Side-chain replacements in a minibinder against a response regulator

The target is a two-component system response regulator from Bacteroidota.

Target sequence: MKHLPILIADDDEDDRFLIKAAFEECGSDIPLFFVQDGLELMQYLNNENAYTDASVYKQPSLILLDLNMPKKDGREIIQEMRANSNFKAIPIVVLSTSNAPSDIKTCYELGANSFITKPSSFEGLLEIIKNLQQFWFVTASLPQ

Starting binder sequence: MRVVKEFSGWFSDSKEEFREMFKEYRNAIDEALEEYGYIKRWFLSLVEDEDGILEYEFYVLVED

Here is the predicted structure of the unmutated complex.
Amino acid sequence: MKHLPILIADDDEDDRFLIKAAFEECGSDIPLFFVQDGLELMQYLNNENAYTDASVYKQPSLILLDLNMPKKDGREIIQEMRANSNFKAIPIVVLSTSNAPSDIKTCYELGANSFITKPSSFEGLLEIIKNLQQFWFVTASLPQ
Amino acid sequence: MRVVKEFSGWFSDSKEEFREMFKEYRNAIDEALEEYGYIKRWFLSLVEDEDGILEYEFYVLVED
Repeated sequence: MKHLPILIADDDEDDRFLIKAAFEECGSDIPLFFVQDGLELMQYLNNENAYTDASVYKQPSLILLDLNMPKKDGREIIQEMRANSNFKAIPIVVLSTSNAPSDIKTCYELGANSFITKPSSFEGLLEIIKNLQQFWFVTASLPQ
Repeated sequence: MRVVKEFSGWFSDSKEEFREMFKEYRNAIDEALEEYGYIKRWFLSLVEDEDGILEYEFYVLVED
């Protein structure tokens, strides 16, 4: 099995730190890359600007995506990725502070694979990361 | 697209209940692959309410 990277897009420095800590606590050896907004996310996927070395910045096997980001928000990202034949098969897991049914419905309709409320505790985040890690590699390799 | 596997439920935030939910998810994927030979799409929502109860919905979809 290949360990293609997981790309985490979240504009909150504290959330990025906690997500990184959760992956480390799991003992994960999967490469992680972090971006701070939707524009940087698209630069990563297109191998532009700081991300031109495609041997380092490989296409991710999974994106953990915050909805409310500056420059280009998560909803715009889902829509753009699903419209692009190069990116339309990449699993997108939304990790959001929202639990509103309208946000869940919008993400589903745009093409996200999961909508998960950011847990209020590190233990909750850790359980999500543990279980999703095992599952996403299985589901990420499914034919589209 | 049409839904061929669907389940939902509720659980308190425990390691065993997370594990059981993900087992059902894995089994639904495996059953759909065995029955249809492919999966077009899947979706999992997992949300926490004000009381700390986790609510989930899961769908597996194939082409019409």

All structures and outcomes here are computed rather than measured, so every effect on binding is a prediction.

1. Should the binder replacement Arg41 to Leu go into the affinity-maturation round? Prediction: No; it seems to undermine binding. Arg41, on the binder's second strand, hydrogen-bonds to the backbone of target Tyr108 and Ala112 and rests against Tyr108 and Gly111. A leucine side chain cannot make those bonds, which may be why the variant has no reliable placement on the target. The parent, meaning the best design so far, remains the starting sequence.

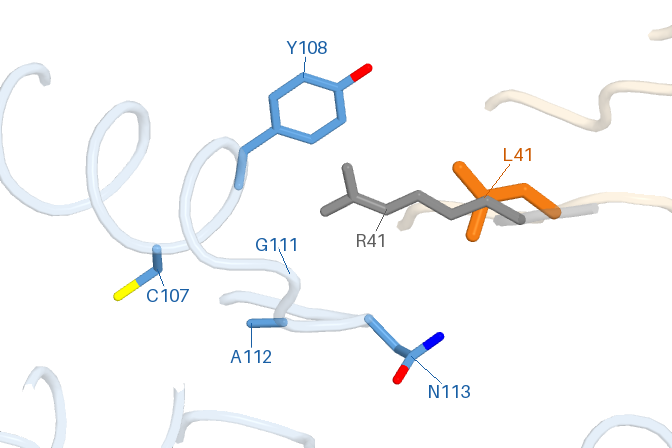
Arg41 to Leu, with the old side chain in gray, the new one in orange, and target residues including Tyr108, Gly111 and Ala112 in blue. Only one of the repeated predictions is pictured each time, with dashes for its possible hydrogen bonds; the discussion ignores those that don't recur across predictions.

2. Does Leu54 to Phe leave the binder's affinity unchanged? Prediction: No, modelled affinity actually increases. Leu54, on the third strand, has no steady contact with the target. The larger phenylalanine just reaches target Pro119, and binder Val47 gains a contact with target Asn99. Aromatic rings sit well against proline, so this light touch may contribute. Phe54 is carried forward.

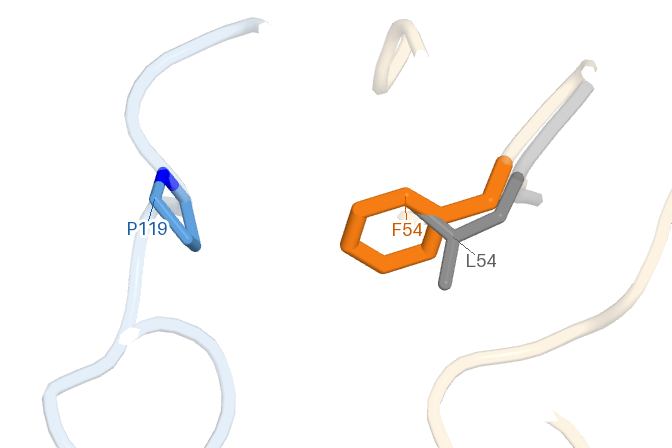
Leu54 to Phe, beside target Pro119.

3. Good or bad for binding: Phe43 to Arg together with Leu46 to Ile? Prediction: Bad, by a wide margin. Both lie on the second strand. Phe43 nestles among target Ile104, Tyr108, Ala112, Asn113 and Ser114, while Leu46 pairs its backbone with target Phe115 and Thr117 and touches Ile116 and Ile128. The variant forms no convincing complex. A charge in place of the ring is a plausible cause, but this step cannot separate the replacements. Neither is kept.

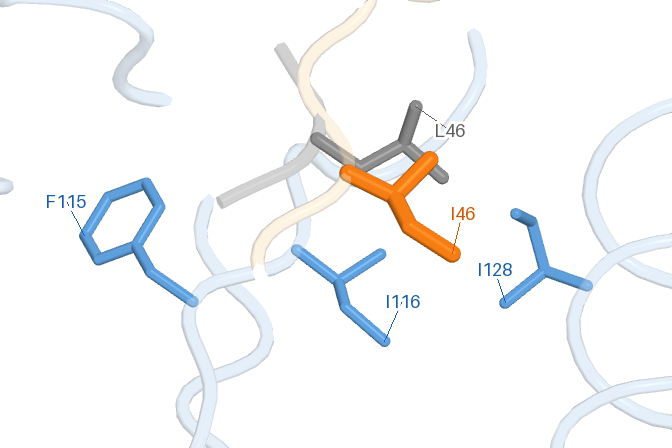
Leu46 to Ile, with target Phe115, Ile116 and Ile128.

4. Should Phe18 to Ala be included in affinity maturation? Prediction: No; it is expected to weaken binding. From the binder's helix, Phe18 lies against target Glu127 and Ile128, whereas alanine only grazes Glu127. Binder Arg19 gains a salt bridge to target Glu127, and contact with target Ile128 passes from binder Leu46 to Phe22. These adjustments apparently fail to make up for the ring's broad surface, and Phe18 stays.

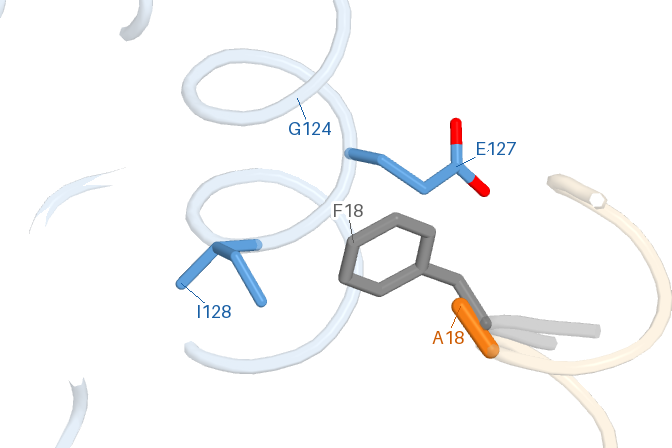
Phe18 to Ala, facing target Gly124, Glu127 and Ile128.

5. Does Phe43 to Ile leave affinity intact? Prediction: No, computed affinity drops sharply. With isoleucine replacing the ring that sits by target Ile104, Tyr108 and Ala112 to Ser114, the binder cannot be placed with confidence. Isoleucine is also hydrophobic, so this site probably needs the reach and flat shape of the ring as well. The parent is unchanged.

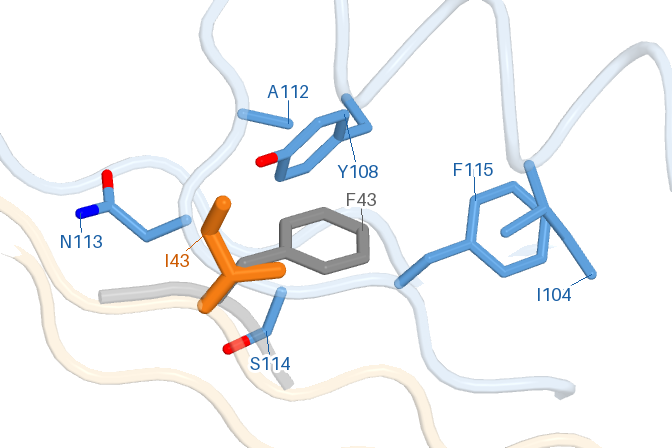
Phe43 to Ile, among target Ile104, Tyr108 and Ala112 to Phe115.

6. Good or bad for binding: Phe7 to Glu together with Trp42 to Thr? Prediction: Good. Position 7, on the first strand, has no lasting target contact in either form. On the second strand, Trp42 leans on target Asn113, Phe135 and Thr139, while threonine only brushes Ala112 and Asn113. Binder Phe22 and Phe54 now settle against target Leu132 and Pro119 respectively, although binder Glu48 loses its packing with target Thr117. A small, strand-favoring threonine may let the binder seat better, but neither replacement can be credited alone. Both join the parent.

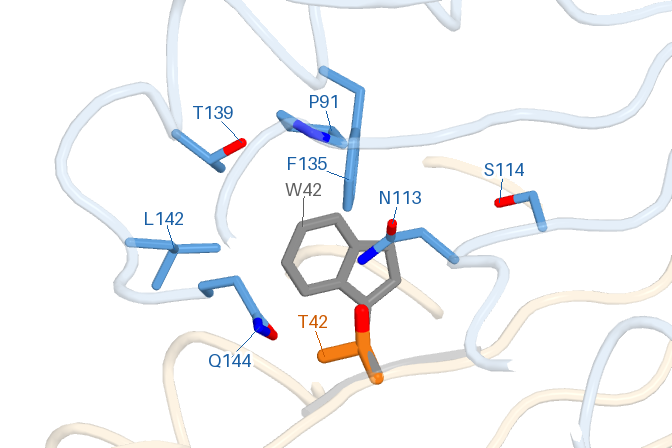
Trp42 to Thr, with target residues including Asn113, Phe135 and Thr139.

7. Should Arg26 to Leu go into the affinity-maturation round? Prediction: No; it seems to undermine binding severely. Arg26, on the helix, lies along target Phe135 and Thr139. Leucine keeps Phe135 but trades Thr139 for Val138, and binder Phe54 comes away from target Pro119. Arginine's length and broad charged tip may help set the binder's position, though these modest contact changes do not fully explain so large a loss. Arg26 is retained.

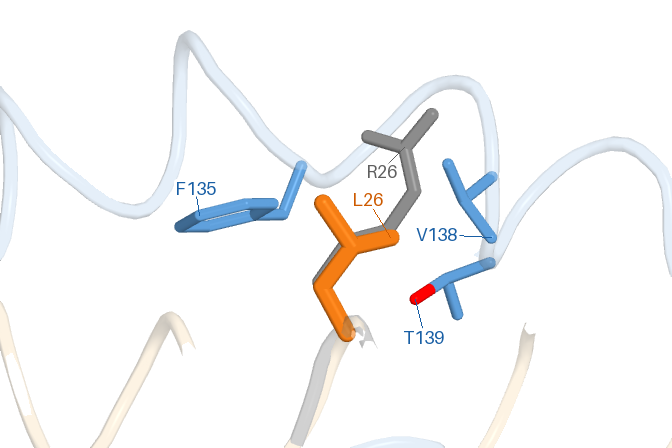
Arg26 to Leu, near target Phe135, Val138 and Thr139.

8. Do Lys15 to Met and Val47 to Ile together leave affinity intact? Prediction: No, modelled affinity falls. Position 15, on the helix, still touches target Glu127, and position 47, on the second strand, still meets target Asn99, Ile104 and Phe115. Binder Phe22, however, loses target Leu132. The cost could come from removing a positive charge near that glutamate or from adding bulk to the strand. Both replacements are set aside.

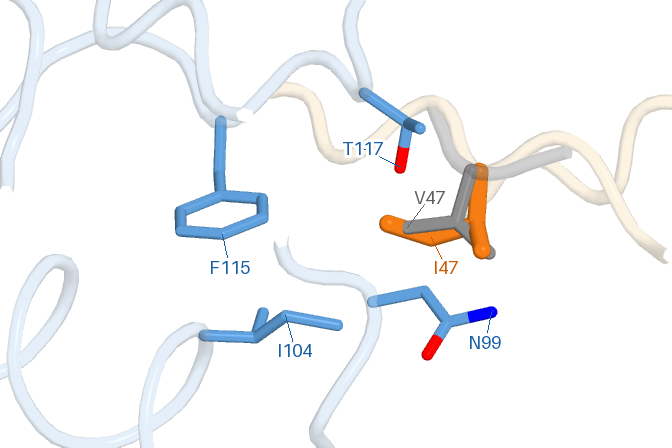
Val47 to Ile, with target Asn99, Ile104, Phe115 and Thr117.

9. Good or bad for binding: Arg26 to Lys together with Leu44 to Val? Prediction: Very bad. On the helix, lysine keeps target Phe135 but loses Thr139. On the second strand, valine preserves the backbone hydrogen bonds to target Asn113 and Phe115 and adds contact with Ser114. Contact with target Phe135 shifts from binder Ile29 to Phe22, binder Tyr59 meets target Tyr108, and binder Phe54 leaves target Pro119. Such scattered changes suggest that the binder sits differently, with either replacement possibly responsible. The parent stands.

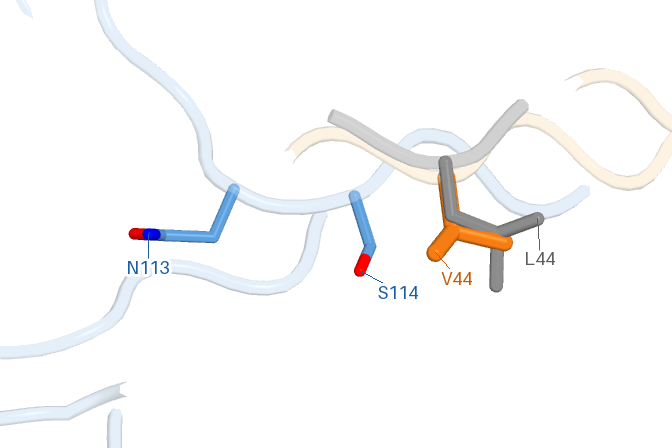
Leu44 to Val, beside target Asn113 and Ser114.

10. Does Ile29 to Gln belong in the affinity-maturation round? Prediction: No; binding is expected to suffer. Ile29, on the helix, touches both Phe135 and Leu142 of the target, and glutamine holds only Phe135. A polar amide is probably a poorer partner for this hydrophobic patch, so Ile29 remains.

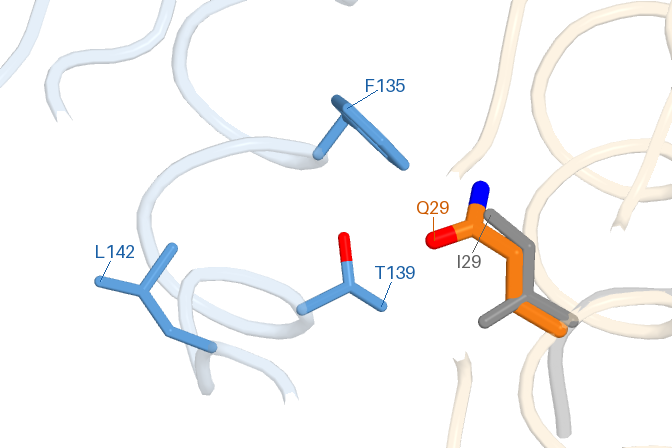
Ile29 to Gln, facing target Phe135, Thr139 and Leu142.

11. Is affinity preserved with Leu44 to Arg and Leu61 to Phe? Prediction: No, computed affinity falls steeply. Leu44 pairs its backbone with target Asn113 and Phe115, while Leu61, on the third strand, only skims target Tyr108. No dependable bound arrangement emerges for the variant. A long, charged side chain may be hard to accommodate where the strands pair, but the added ring cannot be ruled out as the cause. Neither is adopted.

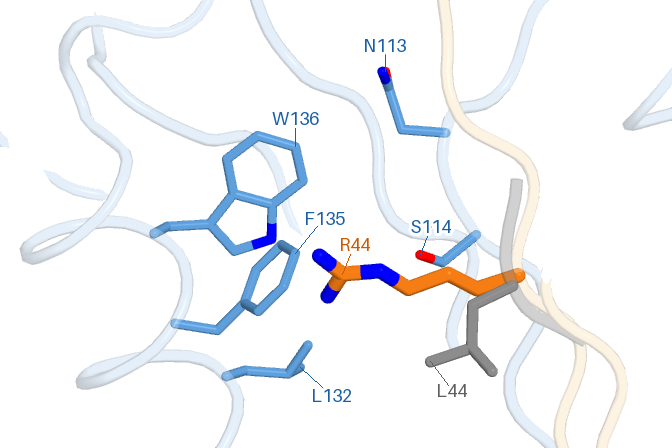
Leu44 to Arg, laid onto the parent's pose, with target Asn113, Ser114, Leu132, Phe135 and Trp136.

12. Good or bad for binding: Arg41 to Leu, this time in the current parent? Prediction: Bad, and markedly so. As in step 1, leucine removes the side chain that hydrogen-bonds to the backbone of target Tyr108 and Ala112, and the binder's position becomes uncertain. The replacements acquired since then do not appear to make this anchor dispensable. Arg41 stays.

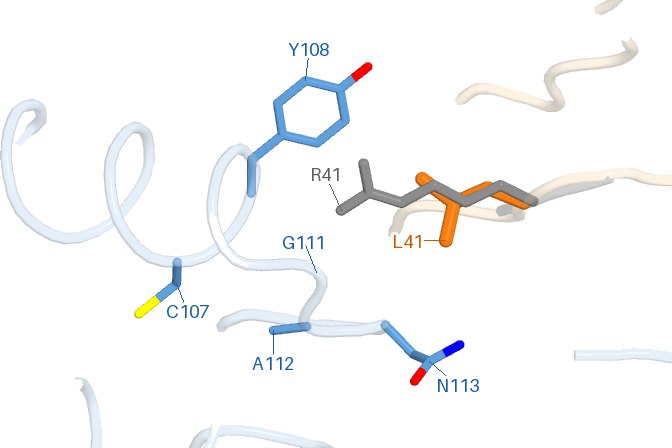
Arg41 to Leu, overlaid on the parent's pose, near target Tyr108, Gly111 and Ala112.

13. Should Leu46 to Ile, on its own, go into the affinity-maturation round? Prediction: Yes; it seems to boost binding. Isoleucine keeps the backbone bonds to target Phe115 and Thr117 and the contact with Ile116, while giving up Ile128. The contacts do not explain the gain, but side chains branched at the beta carbon favor strands, so isoleucine may steady the pairing. This also points to Phe43 to Arg as the likelier problem in step 3, although the parent differs. Ile46 is carried forward.

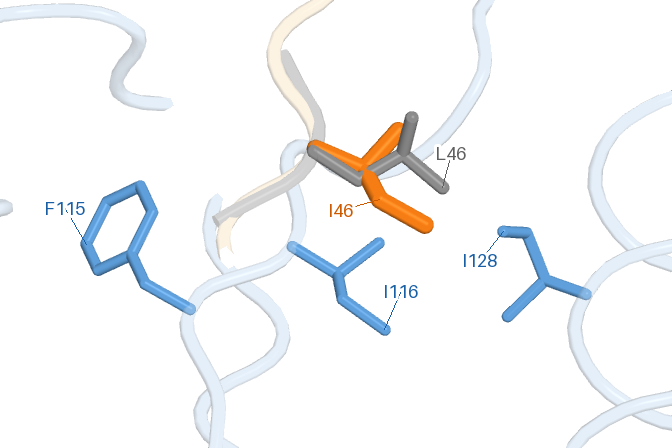
Leu46 to Ile, alongside target Phe115, Ile116 and Ile128.

14. Do Arg19 to His and Glu48 to Phe leave affinity intact? Prediction: No, modelled affinity drops. Position 19, on the helix, makes only glancing contact with target Asn131 either way. Glu48, on the second strand, hydrogen-bonds to the side chain and backbone of target Ser120. Phenylalanine keeps the backbone bond to target Asn99 but exchanges the Ser120 bonds for contact with Thr117, and binder Asp13 loses its bond to target Ser121. Losing these polar links is the likely cost, though the replacements are not separated. Neither is kept.

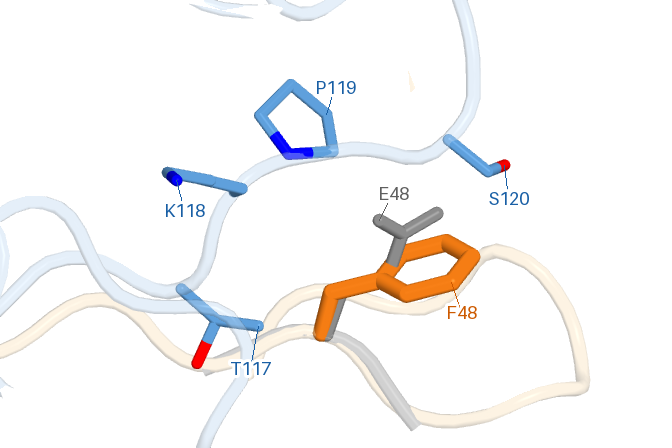
Glu48 to Phe, with target Thr117, Lys118, Pro119 and Ser120.

15. Good or bad for binding: Arg26 to Leu together with Glu48 to Arg? Prediction: Very bad. In the parent, Arg26 rests on target Thr139 and Glu48 bonds to target Asn99 and Ser120; the variant has no trustworthy fit to the target. Leucine at 26 already fares poorly in step 7. Arginine at 48 cannot accept hydrogen bonds as a carboxylate does, which may add to the damage, but its share is unknown. The parent is retained.

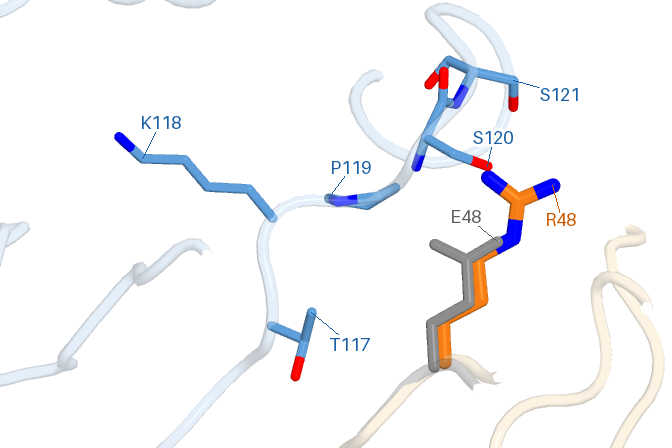
Glu48 to Arg, superimposed on the parent's pose, beside target Thr117 to Ser121.

16. Should Ser45 to Leu and Ile46 to Trp go into the affinity-maturation round? Prediction: No; they are expected to weaken binding greatly. Ser45 lightly contacts target Ile104 and Phe115, while Ile46 pairs with target Phe115 and Thr117 and sits against Ile116. With both second-strand residues enlarged, no credible complex is found. Either bulky side chain could hold the paired strands apart, and both are dropped.

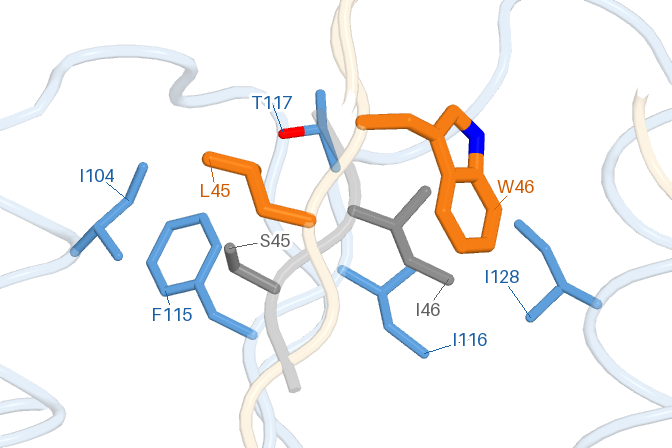
Ser45 to Leu and Ile46 to Trp, with target Ile104, Phe115, Ile116, Thr117 and Ile128.

The best design overall is the one from step 13. It carries Phe7 to Glu, Trp42 to Thr, Leu46 to Ile and Leu54 to Phe, has a confidently modelled interface, and is predicted to bind far better than the start.

Final binder sequence: MRVVKEESGWFSDSKEEFREMFKEYRNAIDEALEEYGYIKRTFLSIVEDEDGIFEYEFYVLVED

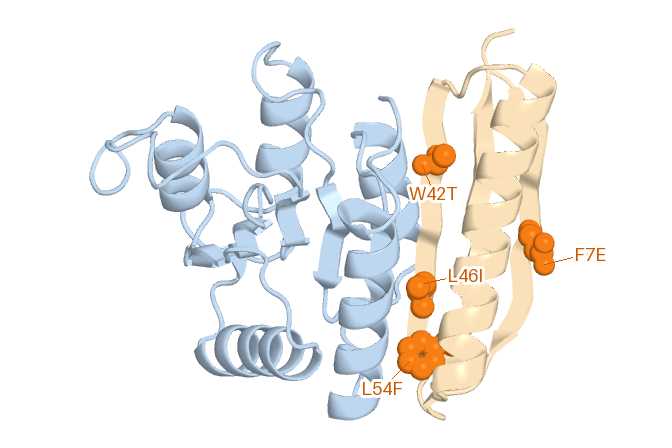
The whole final complex, with the target in pale blue, the binder in pale orange and the side chains that differ from the start as orange spheres.

The predictions favor a binder strand that pairs, through positions 44 and 46, with the backbone of target Asn113, Phe115 and Thr117, carrying leucine at 44 and isoleucine at 46. Along that strand they favor Arg41 for bonding to the target backbone, the Phe43 ring against target Ile104 and Tyr108, and probably a compact Val47 and an acidic Glu48, the latter facing target Ser120. Nearby, binder Phe54 suits target Pro119. Thr42 and Glu7 are supported only as a pair.

On the binder's helix, the models prefer a ring at 18 against target Glu127 and Ile128, arginine at 26 by target Thr139, and a hydrophobic residue at 29 against target Phe135 and Leu142, with binder Phe22 covering target Asn131 and Leu132. They disfavor leucine at 26 or 41, loss of the ring at 18 or 43, and a polar residue at 29. Paired replacements also suggest, less firmly, avoiding charge at 43 and 44 and extra bulk at 45 and 46.